Biochemist: The target is a bacterial HNH endonuclease, or possibly one domain of it: MNKCDWHLCNKSLSGKQERFCSPECKNKFYVSLRRKELKRRAVAYKGGKCVICGYDKALEALTFHHGSKKEFGISAKGYTRSWDKVKAELEECILVCANCHAEIHAGVHDIAALFGDE

The starting binder is an antibody Fv: VH: QVQLVQSGAEVKKPGASVKVSCKASGYTSTRYYMNWVRQAPGQGLEWMGWILTYSGTTNYAQKVQGRVTMTADTSTSTAYMDLRSLRSDDTAVYYCARDEDDDDDDSDLSMAVWGQGTTVTVSS VL: DIVMTQTPLSLSVTPGQPASISCKSSQSVENPFGLNLLYWYLQKPGQPPQLLIYEASKRFSGVPDRFSGSGSGTDFTLKISRVEAEDVGIYYCMQDLHSPDTFGQGTKVEIK

A model of the two together, with the target as the first chain:
Amino acid sequence: MNKCDWHLCNKSLSGKQERFCSPECKNKFYVSLRRKELKRRAVAYKGGKCVICGYDKALEALTFHHGSKKEFGISAKGYTRSWDKVKAELEECILVCANCHAEIHAGVHDIAALFGDE
Amino acid sequence: QVQLVQSGAEVKKPGASVKVSCKASGYTSTRYYMNWVRQAPGQGLEWMGWILTYSGTTNYAQKVQGRVTMTADTSTSTAYMDLRSLRSDDTAVYYCARDEDDDDDDSDLSMAVWGQGTTVTVSS
Amino acid sequence: DIVMTQTPLSLSVTPGQPASISCKSSQSVENPFGLNLLYWYLQKPGQPPQLLIYEASKRFSGVPDRFSGSGSGTDFTLKISRVEAEDVGIYYCMQDLHSPDTFGQGTKVEIK
Repeated sequence: MNKCDWHLCNKSLSGKQERFCSPECKNKFYVSLRRKELKRRAVAYKGGKCVICGYDKALEALTFHHGSKKEFGISAKGYTRSWDKVKAELEECILVCANCHAEIHAGVHDIAALFGDE
Repeated sequence: QVQLVQSGAEVKKPGASVKVSCKASGYTSTRYYMNWVRQAPGQGLEWMGWILTYSGTTNYAQKVQGRVTMTADTSTSTAYMDLRSLRSDDTAVYYCARDEDDDDDDSDLSMAVWGQGTTVTVSS
Repeated sequence: DIVMTQTPLSLSVTPGQPASISCKSSQSVENPFGLNLLYWYLQKPGQPPQLLIYEASKRFSGVPDRFSGSGSGTDFTLKISRVEAEDVGIYYCMQDLHSPDTFGQGTKVEIK
């Protein structure tokens, strides 16, 4: 293994480096793993499938849609929080697949009833 | 850098209500956790709850559940804590304390920024 | 509620000497990803609390490197390698994993 293990880094390893060319790349790698596991837990909490079409195949094709403007993503920073805070943030979201998410932004779906008020 | 400025001291009688304000200045998002923490004279810190601003989702300590309402007005960057049915043992300094995110490592910086405190005195 | 127990409750230190404060939680404060949601605050006389340490061992921005945190699970320590006059105040540990958030009872640090 002669390249940094962080997939967005093209640097070769040098000296006594075994996996990462820098502490920064090591951190990015483990943050990516924690975010993936957090997303798996969050998707399970939200029912595991798109609430519009029922898609449930690839985790990577599922996303969390806020009913209003987005300030930050749950999966980005939630691994540093208590589960109570993650749940509070997830209650502001619906779980949708990538196609339905794009269709929401295109105005195809009436989603107001999906946020618990209607 | 965000700064938190709280409303002034209050003197109340038992049974009354108090509403403390906490205004954020400087750049800030519209969506963050604002905590409320109180400190009775000569005592330690007691967490009362938080509000997730924008959505209005709250989490109250059981000890004050039913007497407290936390709200926020994102258009004015101001959070409020309303404590009702005041008792003499509610005499304390009340702090707002805002969570921040660390720029470098996504860490939750719980109660990283504090207001100056608001003294509430409850006496007959 | 998680009880946070600090020892000692009061500490008198000669300037330039080290200080150490223990914080023990009644339950683990480690989240499922291995991060300890344990914080240290300093309340200087007449001031609100200020954050010193997050995630048990990480220094908040602007905190001098004479402050260090360590520990995991239920046992945590704050160390000041050389106490200065500006370090006087009450130190609190706090956990943010289990609602409600809870503080230790505080450790008063003084210069003798």

How does it sit?

Structural biologist: All structures and binding outcomes here are computed predictions, not laboratory measurements. HC and LC mark the antibody's heavy and light chains, each numbered sequentially; unprefixed residues are the target's.

The acidic CDR-H3 loop meets positively charged R35, K77, R81 and K85. HC Y33 and HC W50 rest against K85, while HC R31 pairs with E92. In CDR-L1, LC F33 lies against E37, L38 and Y79.

Biochemist: What happens with HC R31Y, HC Y33F, HC D101Y and LC L97F?

Structural biologist: Predicted binding is about unchanged, so the starting design remains the running best. HC Y31 trades the E92 salt bridge for a hydrogen bond to H66, and HC Y101 trades bridges to K77 and R81 for packing against K77. HC F33 loses its hydrogen bonds but reaches R81 and A88, while LC F97 stays peripheral. Gains and losses may cancel.

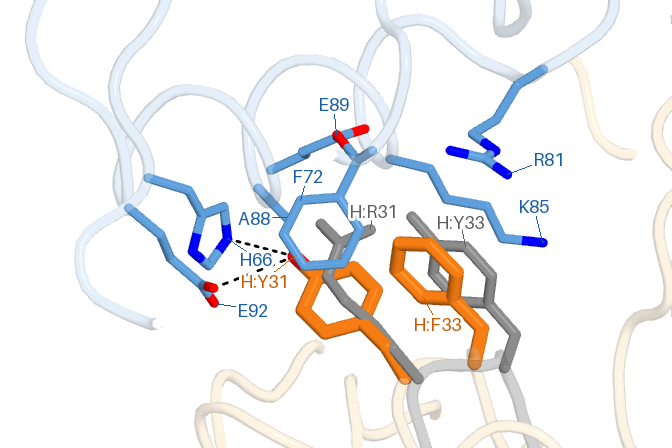
HC R31Y and HC Y33F near H66, F72, K85 and E92, with old side chains gray, new ones orange and target residues blue. Each close-up shows one of several predicted models, with close polar atoms joined by dashes; the text goes by what most predictions agree on, which may be fewer bonds.

Biochemist: And HC L52G with LC L37Y?

Structural biologist: That candidate is far less likely to bind, by the model. Originally, HC L52 in CDR-H2 grazes E89 and E92, and LC L37 rests on R81 and S82. The candidate cannot be placed reliably on the target, so contacts offer no explanation.

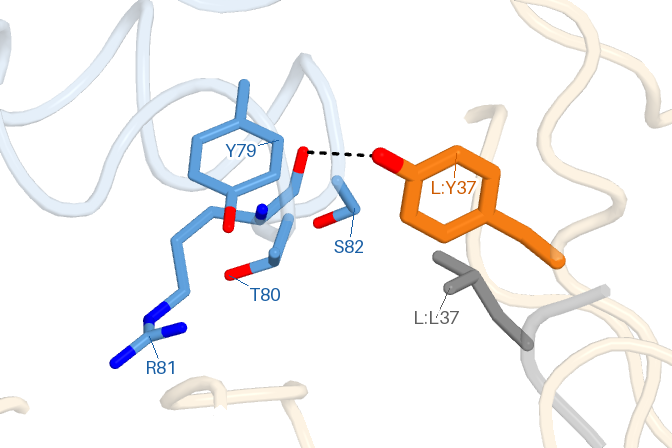
LC L37Y with Y79, T80, R81 and S82.

Biochemist: What about HC Y33F with HC D105G?

Structural biologist: The pair is predicted to improve binding greatly, and both mutations enter the running best. Without its hydroxyl, HC F33 in CDR-H1 gives up hydrogen bonds to E89 and the K85 backbone, but extends its packing to R81 and A88. In CDR-H3, HC D105 only brushes Y79, whereas the glycine makes a backbone hydrogen bond to K77, as HC D102 now does too. Glycine's flexibility may let the loop settle, though neither mutation can be credited alone.

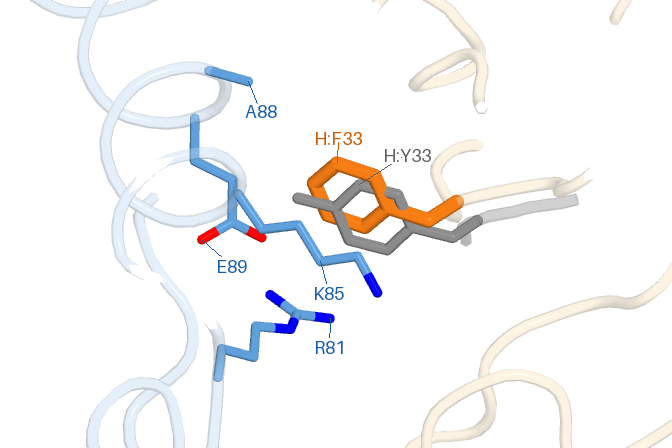
HC Y33F with R81, K85, A88 and E89.

Biochemist: How do HC S55K, HC D108N, HC S110E and LC D96Y fare?

Structural biologist: This candidate is expected to be a stronger binder and becomes the running best, with all four carried forward. HC E110 forms a salt bridge to K85, which the serine hardly reaches. LC Y96 in CDR-L3 gives up the aspartate's K85 bridge to lie against R81 and S82 and hydrogen-bond to the T80 backbone. Plausibly, the new glutamate frees that position for a ring. HC N108 keeps its bonds to S75 and T80, while the R81 bridge passes to HC D99. HC K55 touches E92 without the serine's hydrogen bond.

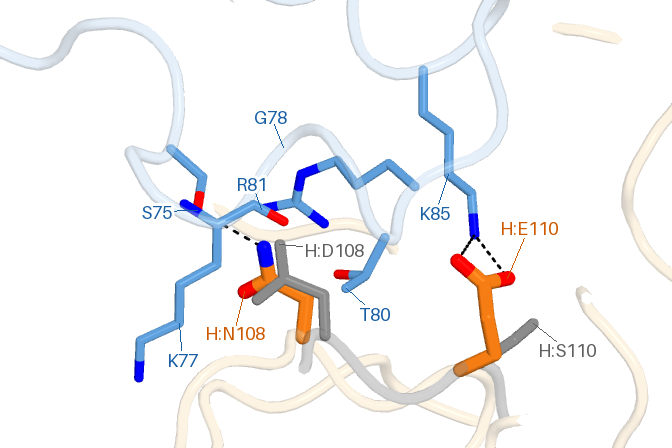
HC D108N and HC S110E with S75, T80, R81 and K85.

Biochemist: From there, what do HC F33L and HC D103E do?

Structural biologist: They are predicted to impair binding severely. Leucine retains K85 but loses the ring's contacts with R81, A88 and E89. Either acid at HC 103 only skims K77, so the lost aromatic surface seems the likelier cause.

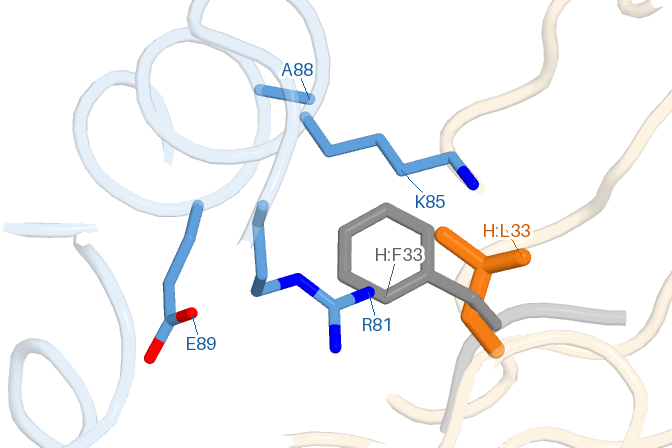
HC F33L with R81, K85, A88 and E89.

Biochemist: And HC T30G, HC F33G, HC S107L and LC Y96F?

Structural biologist: A much weaker binder is expected. Neither glycine holds a stable contact, which probably matters more at HC 33, since HC T30 merely grazes F72. LC F96 keeps S82 but loses R81 and the hydrogen bond to T80. HC L107 exchanges T80 packing for a backbone bond to K77.

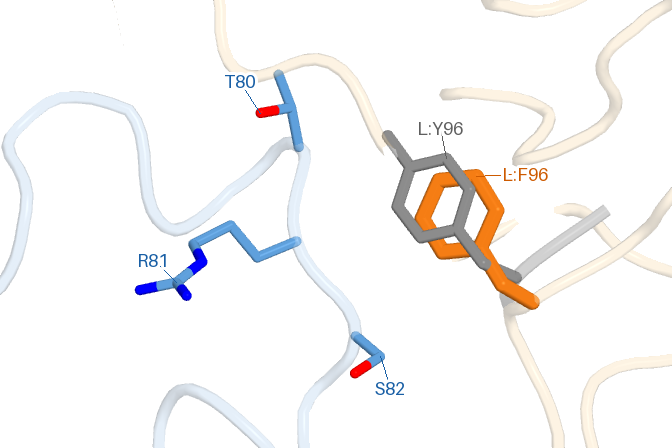
LC Y96F with T80, R81 and S82.

Biochemist: What of HC Y54W, HC D106N, HC N108D and LC Y96W?

Structural biologist: By the model, binding becomes much less likely. HC D106 hydrogen-bonds to N27 and Y79 and touches V31; asparagine, though similar in shape, largely disengages. HC W54 shifts from H66 and F72 toward G67 and E92, and LC W96 loses the T80 bond. HC D108 regains the R81 bridge, apparently without compensating.

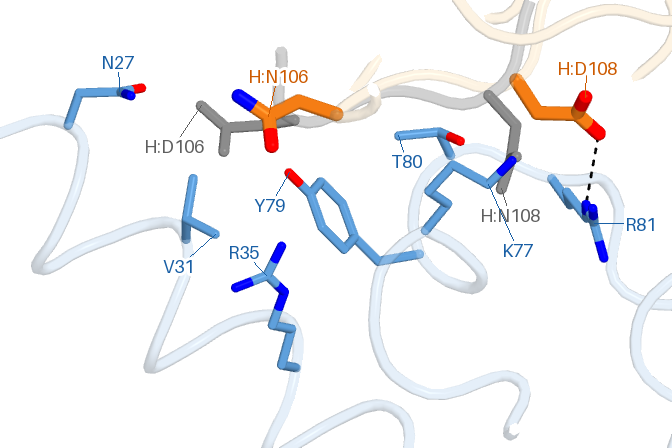
HC N108D and HC D106N with N27, V31, Y79 and R81.

Biochemist: Suppose the mutations are HC S107Y, HC N108D, LC N31L and LC F33Y?

Structural biologist: Together they are predicted to impair binding sharply. Leucine cannot reproduce LC N31's hydrogen bond to the Y79 backbone. LC Y33 leaves E37, L38, R41 and Y79 for the target's Y30 and L33, suggesting a displaced CDR-L1. HC Y107 still touches T80, and HC D108 takes the R81 bridge from HC D99.

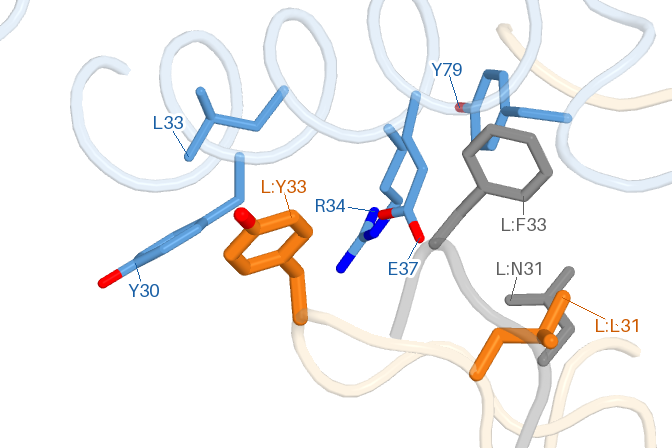
LC F33Y and LC N31L near Y30, R34 and Y79, with the old binder overlaid on the new pose.

Biochemist: How about HC D106F and LC F33R?

Structural biologist: This is expected to be a far weaker binder. HC F106 leans on R35, abandoning the aspartate's bonds to N27 and Y79. LC R33 stays beside R34 and E37 but loses L38, R41 and Y79, a patch that probably suits a nonpolar ring better than a charge.

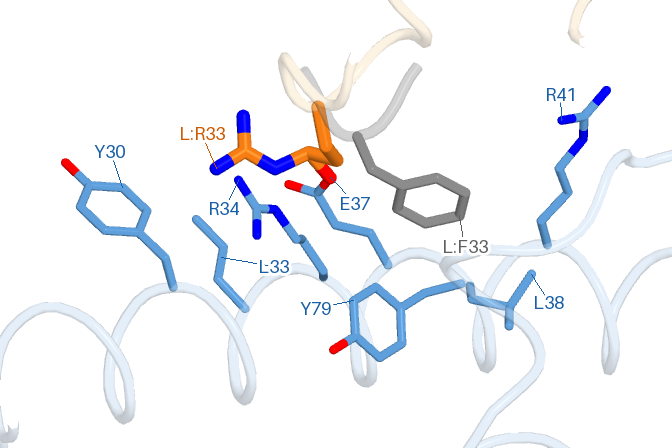
LC F33R with R34, E37, L38, R41 and Y79.

Biochemist: What follows from HC F33Y, HC L52K, HC Y54K and LC L35V?

Structural biologist: The model makes this candidate much less likely to bind. HC Y33 recovers its hydrogen bonds but loses R81 and A88, and HC K52 replaces packing on A88 and E89 with bridges to E89 and E92. HC K54 lets go of H66, S68 and F72, while the shorter LC V35 misses T80. The added polar contacts seemingly cannot repay the lost packing.

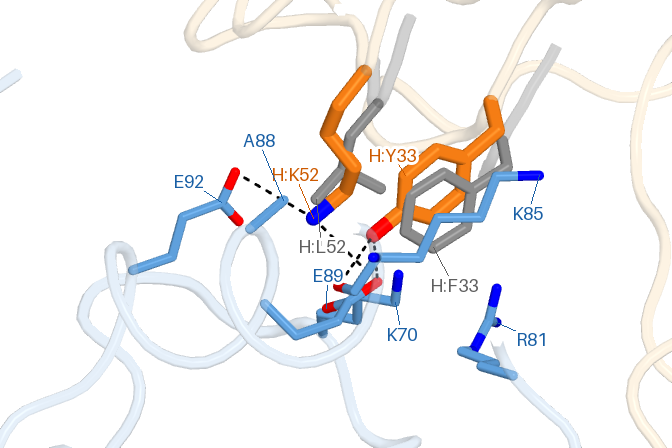
HC F33Y and HC L52K with K85, A88, E89 and E92.

Biochemist: And HC S107N with LC F33K?

Structural biologist: The pair is predicted to impair binding heavily, which the local contacts don't fully explain. HC N107 keeps T80 and adds a hydrogen bond to Y79. LC K33 retains much of the ring's packing, though not R41 or the backbone bond to R34. Farther away, HC R31 loses its bonds to G73 and E89, perhaps reflecting a wider shift.

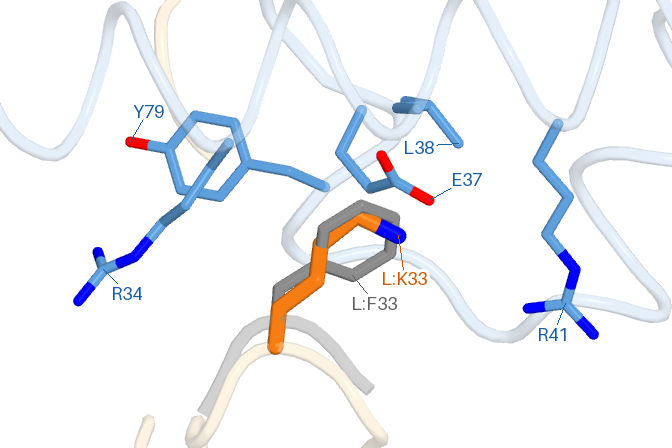
LC F33K with R34, E37, L38, R41 and Y79.

Biochemist: What about HC N108D, LC P32E, LC F60A and LC D101Y?

Structural biologist: A weaker binder is expected. HC D108 adds a bridge to R81, LC E32 adds one to the proline's neighbor R41, and LC Y101 newly reaches S82 and K85. LC 60 has no stable contact either way. These gains don't explain the outcome, though losing HC N35's bond to K85 and HC D101's bridge to K77 may contribute.

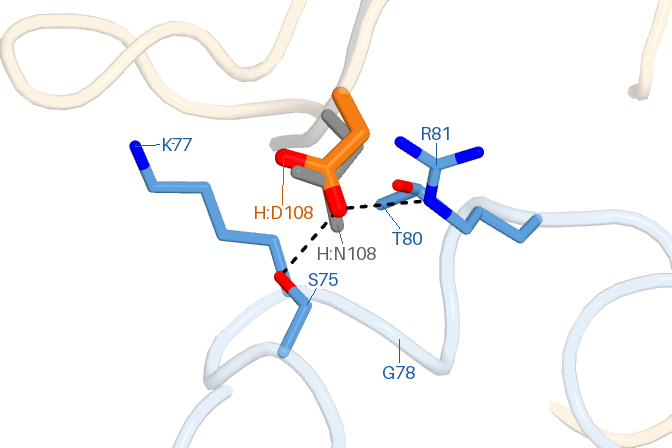
HC N108D with S75, K77, T80 and R81.

Biochemist: How do LC F33L and LC Y96P compare?

Structural biologist: They leave the antibody far less likely to bind, by the model. LC L33 keeps E37 and Y79 but misses L38 and R41, and LC P96 only brushes S82, losing T80 and R81. Both replace broad rings, so hydrophobicity alone appears insufficient.

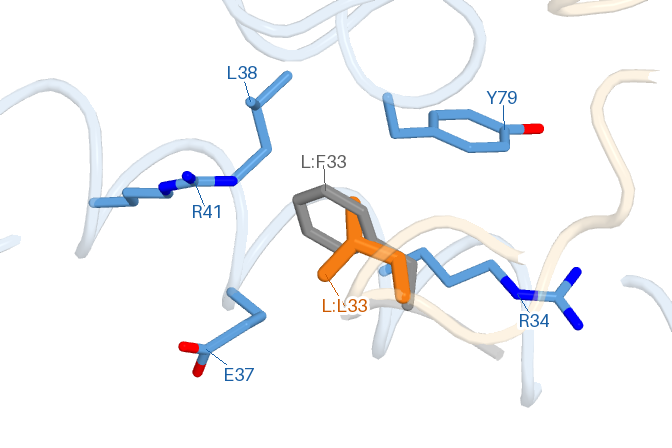
LC F33L with R34, E37, L38, R41 and Y79.

Biochemist: And HC K55S, HC G105D, HC E110A and LC V29L?

Structural biologist: This set is predicted to impair binding greatly. HC S55 regains hydrogen bonding to E92, but HC D105 loses the backbone bond to K77 and HC A110 cannot bridge to K85. Those losses are plausible causes, since neither residue at LC 29 steadily touches the target.

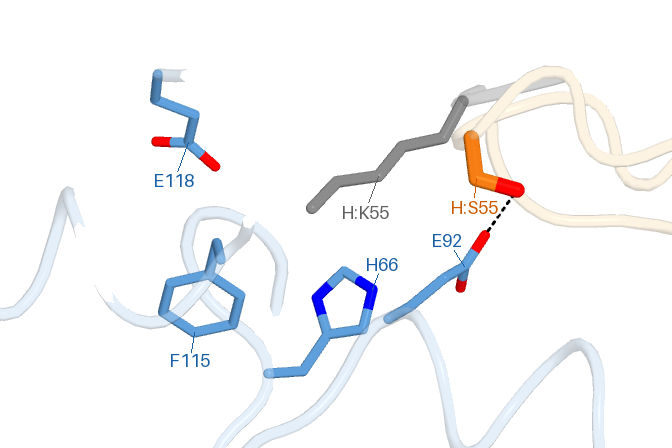
HC K55S with H66, E92, F115 and E118.

Biochemist: What happens with HC R31Y, HC F33Y, HC L52R and HC D99E?

Structural biologist: That candidate is expected to be a much weaker binder. HC Y31 rests on S68, giving up arginine's bridges to E89 and E92 and its bond to the G73 backbone. HC E99 keeps the R81 bridge but loses K85. HC Y33 restores hydrogen bonds and HC R52 bridges to E92, yet both leave A88. Disrupted charge pairing and packing may share the blame.

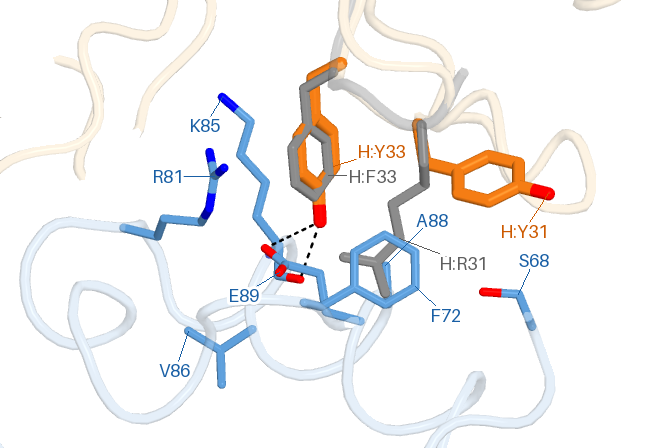
HC F33Y and HC R31Y with S68, F72, K85 and E89.

Biochemist: Which design is best overall?

Structural biologist: The one combining HC Y33F, HC S55K, HC D105G, HC D108N, HC S110E and LC D96Y. Its interface is confidently predicted, and it is expected to be a far stronger binder than the start: VH: QVQLVQSGAEVKKPGASVKVSCKASGYTSTRYFMNWVRQAPGQGLEWMGWILTYKGTTNYAQKVQGRVTMTADTSTSTAYMDLRSLRSDDTAVYYCARDEDDDDGDSNLEMAVWGQGTTVTVSS VL: DIVMTQTPLSLSVTPGQPASISCKSSQSVENPFGLNLLYWYLQKPGQPPQLLIYEASKRFSGVPDRFSGSGSGTDFTLKISRVEAEDVGIYYCMQYLHSPDTFGQGTKVEIK

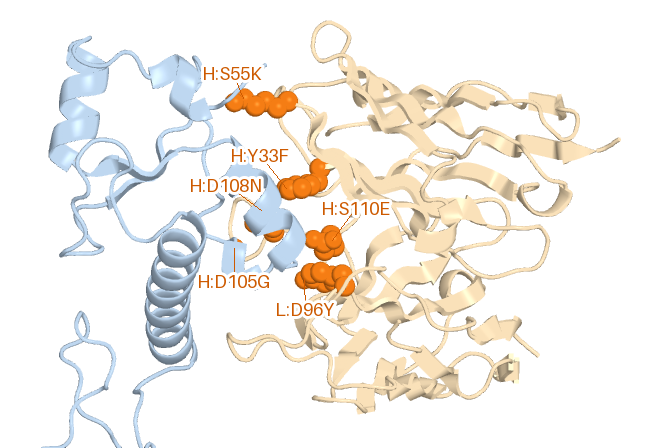
The final complex, with the target pale blue, the binder pale orange and side chains that differ from the start as orange spheres.

Biochemist: So what does this target want from a binder?

Structural biologist: The predictions favor aromatic packing surrounded by matched charges. Phenylalanine suits HC 33, against R81, K85, A88 and E89, and LC 33, against Y79 and the helix from R34 to R41. Tyrosine suits HC 54, beside H66 and F72, and LC 96, where it also bonds to the T80 backbone.

They also favor acids at HC 99, HC 101 and HC 110 facing K77, R81 and K85, and arginine at HC 31 facing E89 and E92. HC G105, HC D106, HC N108 and LC N31 supply hydrogen bonds along the stretch from S75 to T80.

Because the mutations come in groups, these individual preferences are inferences. Still, the predictions argue against replacing those rings with small or charged side chains, or adding salt bridges at the expense of existing packing and hydrogen bonds.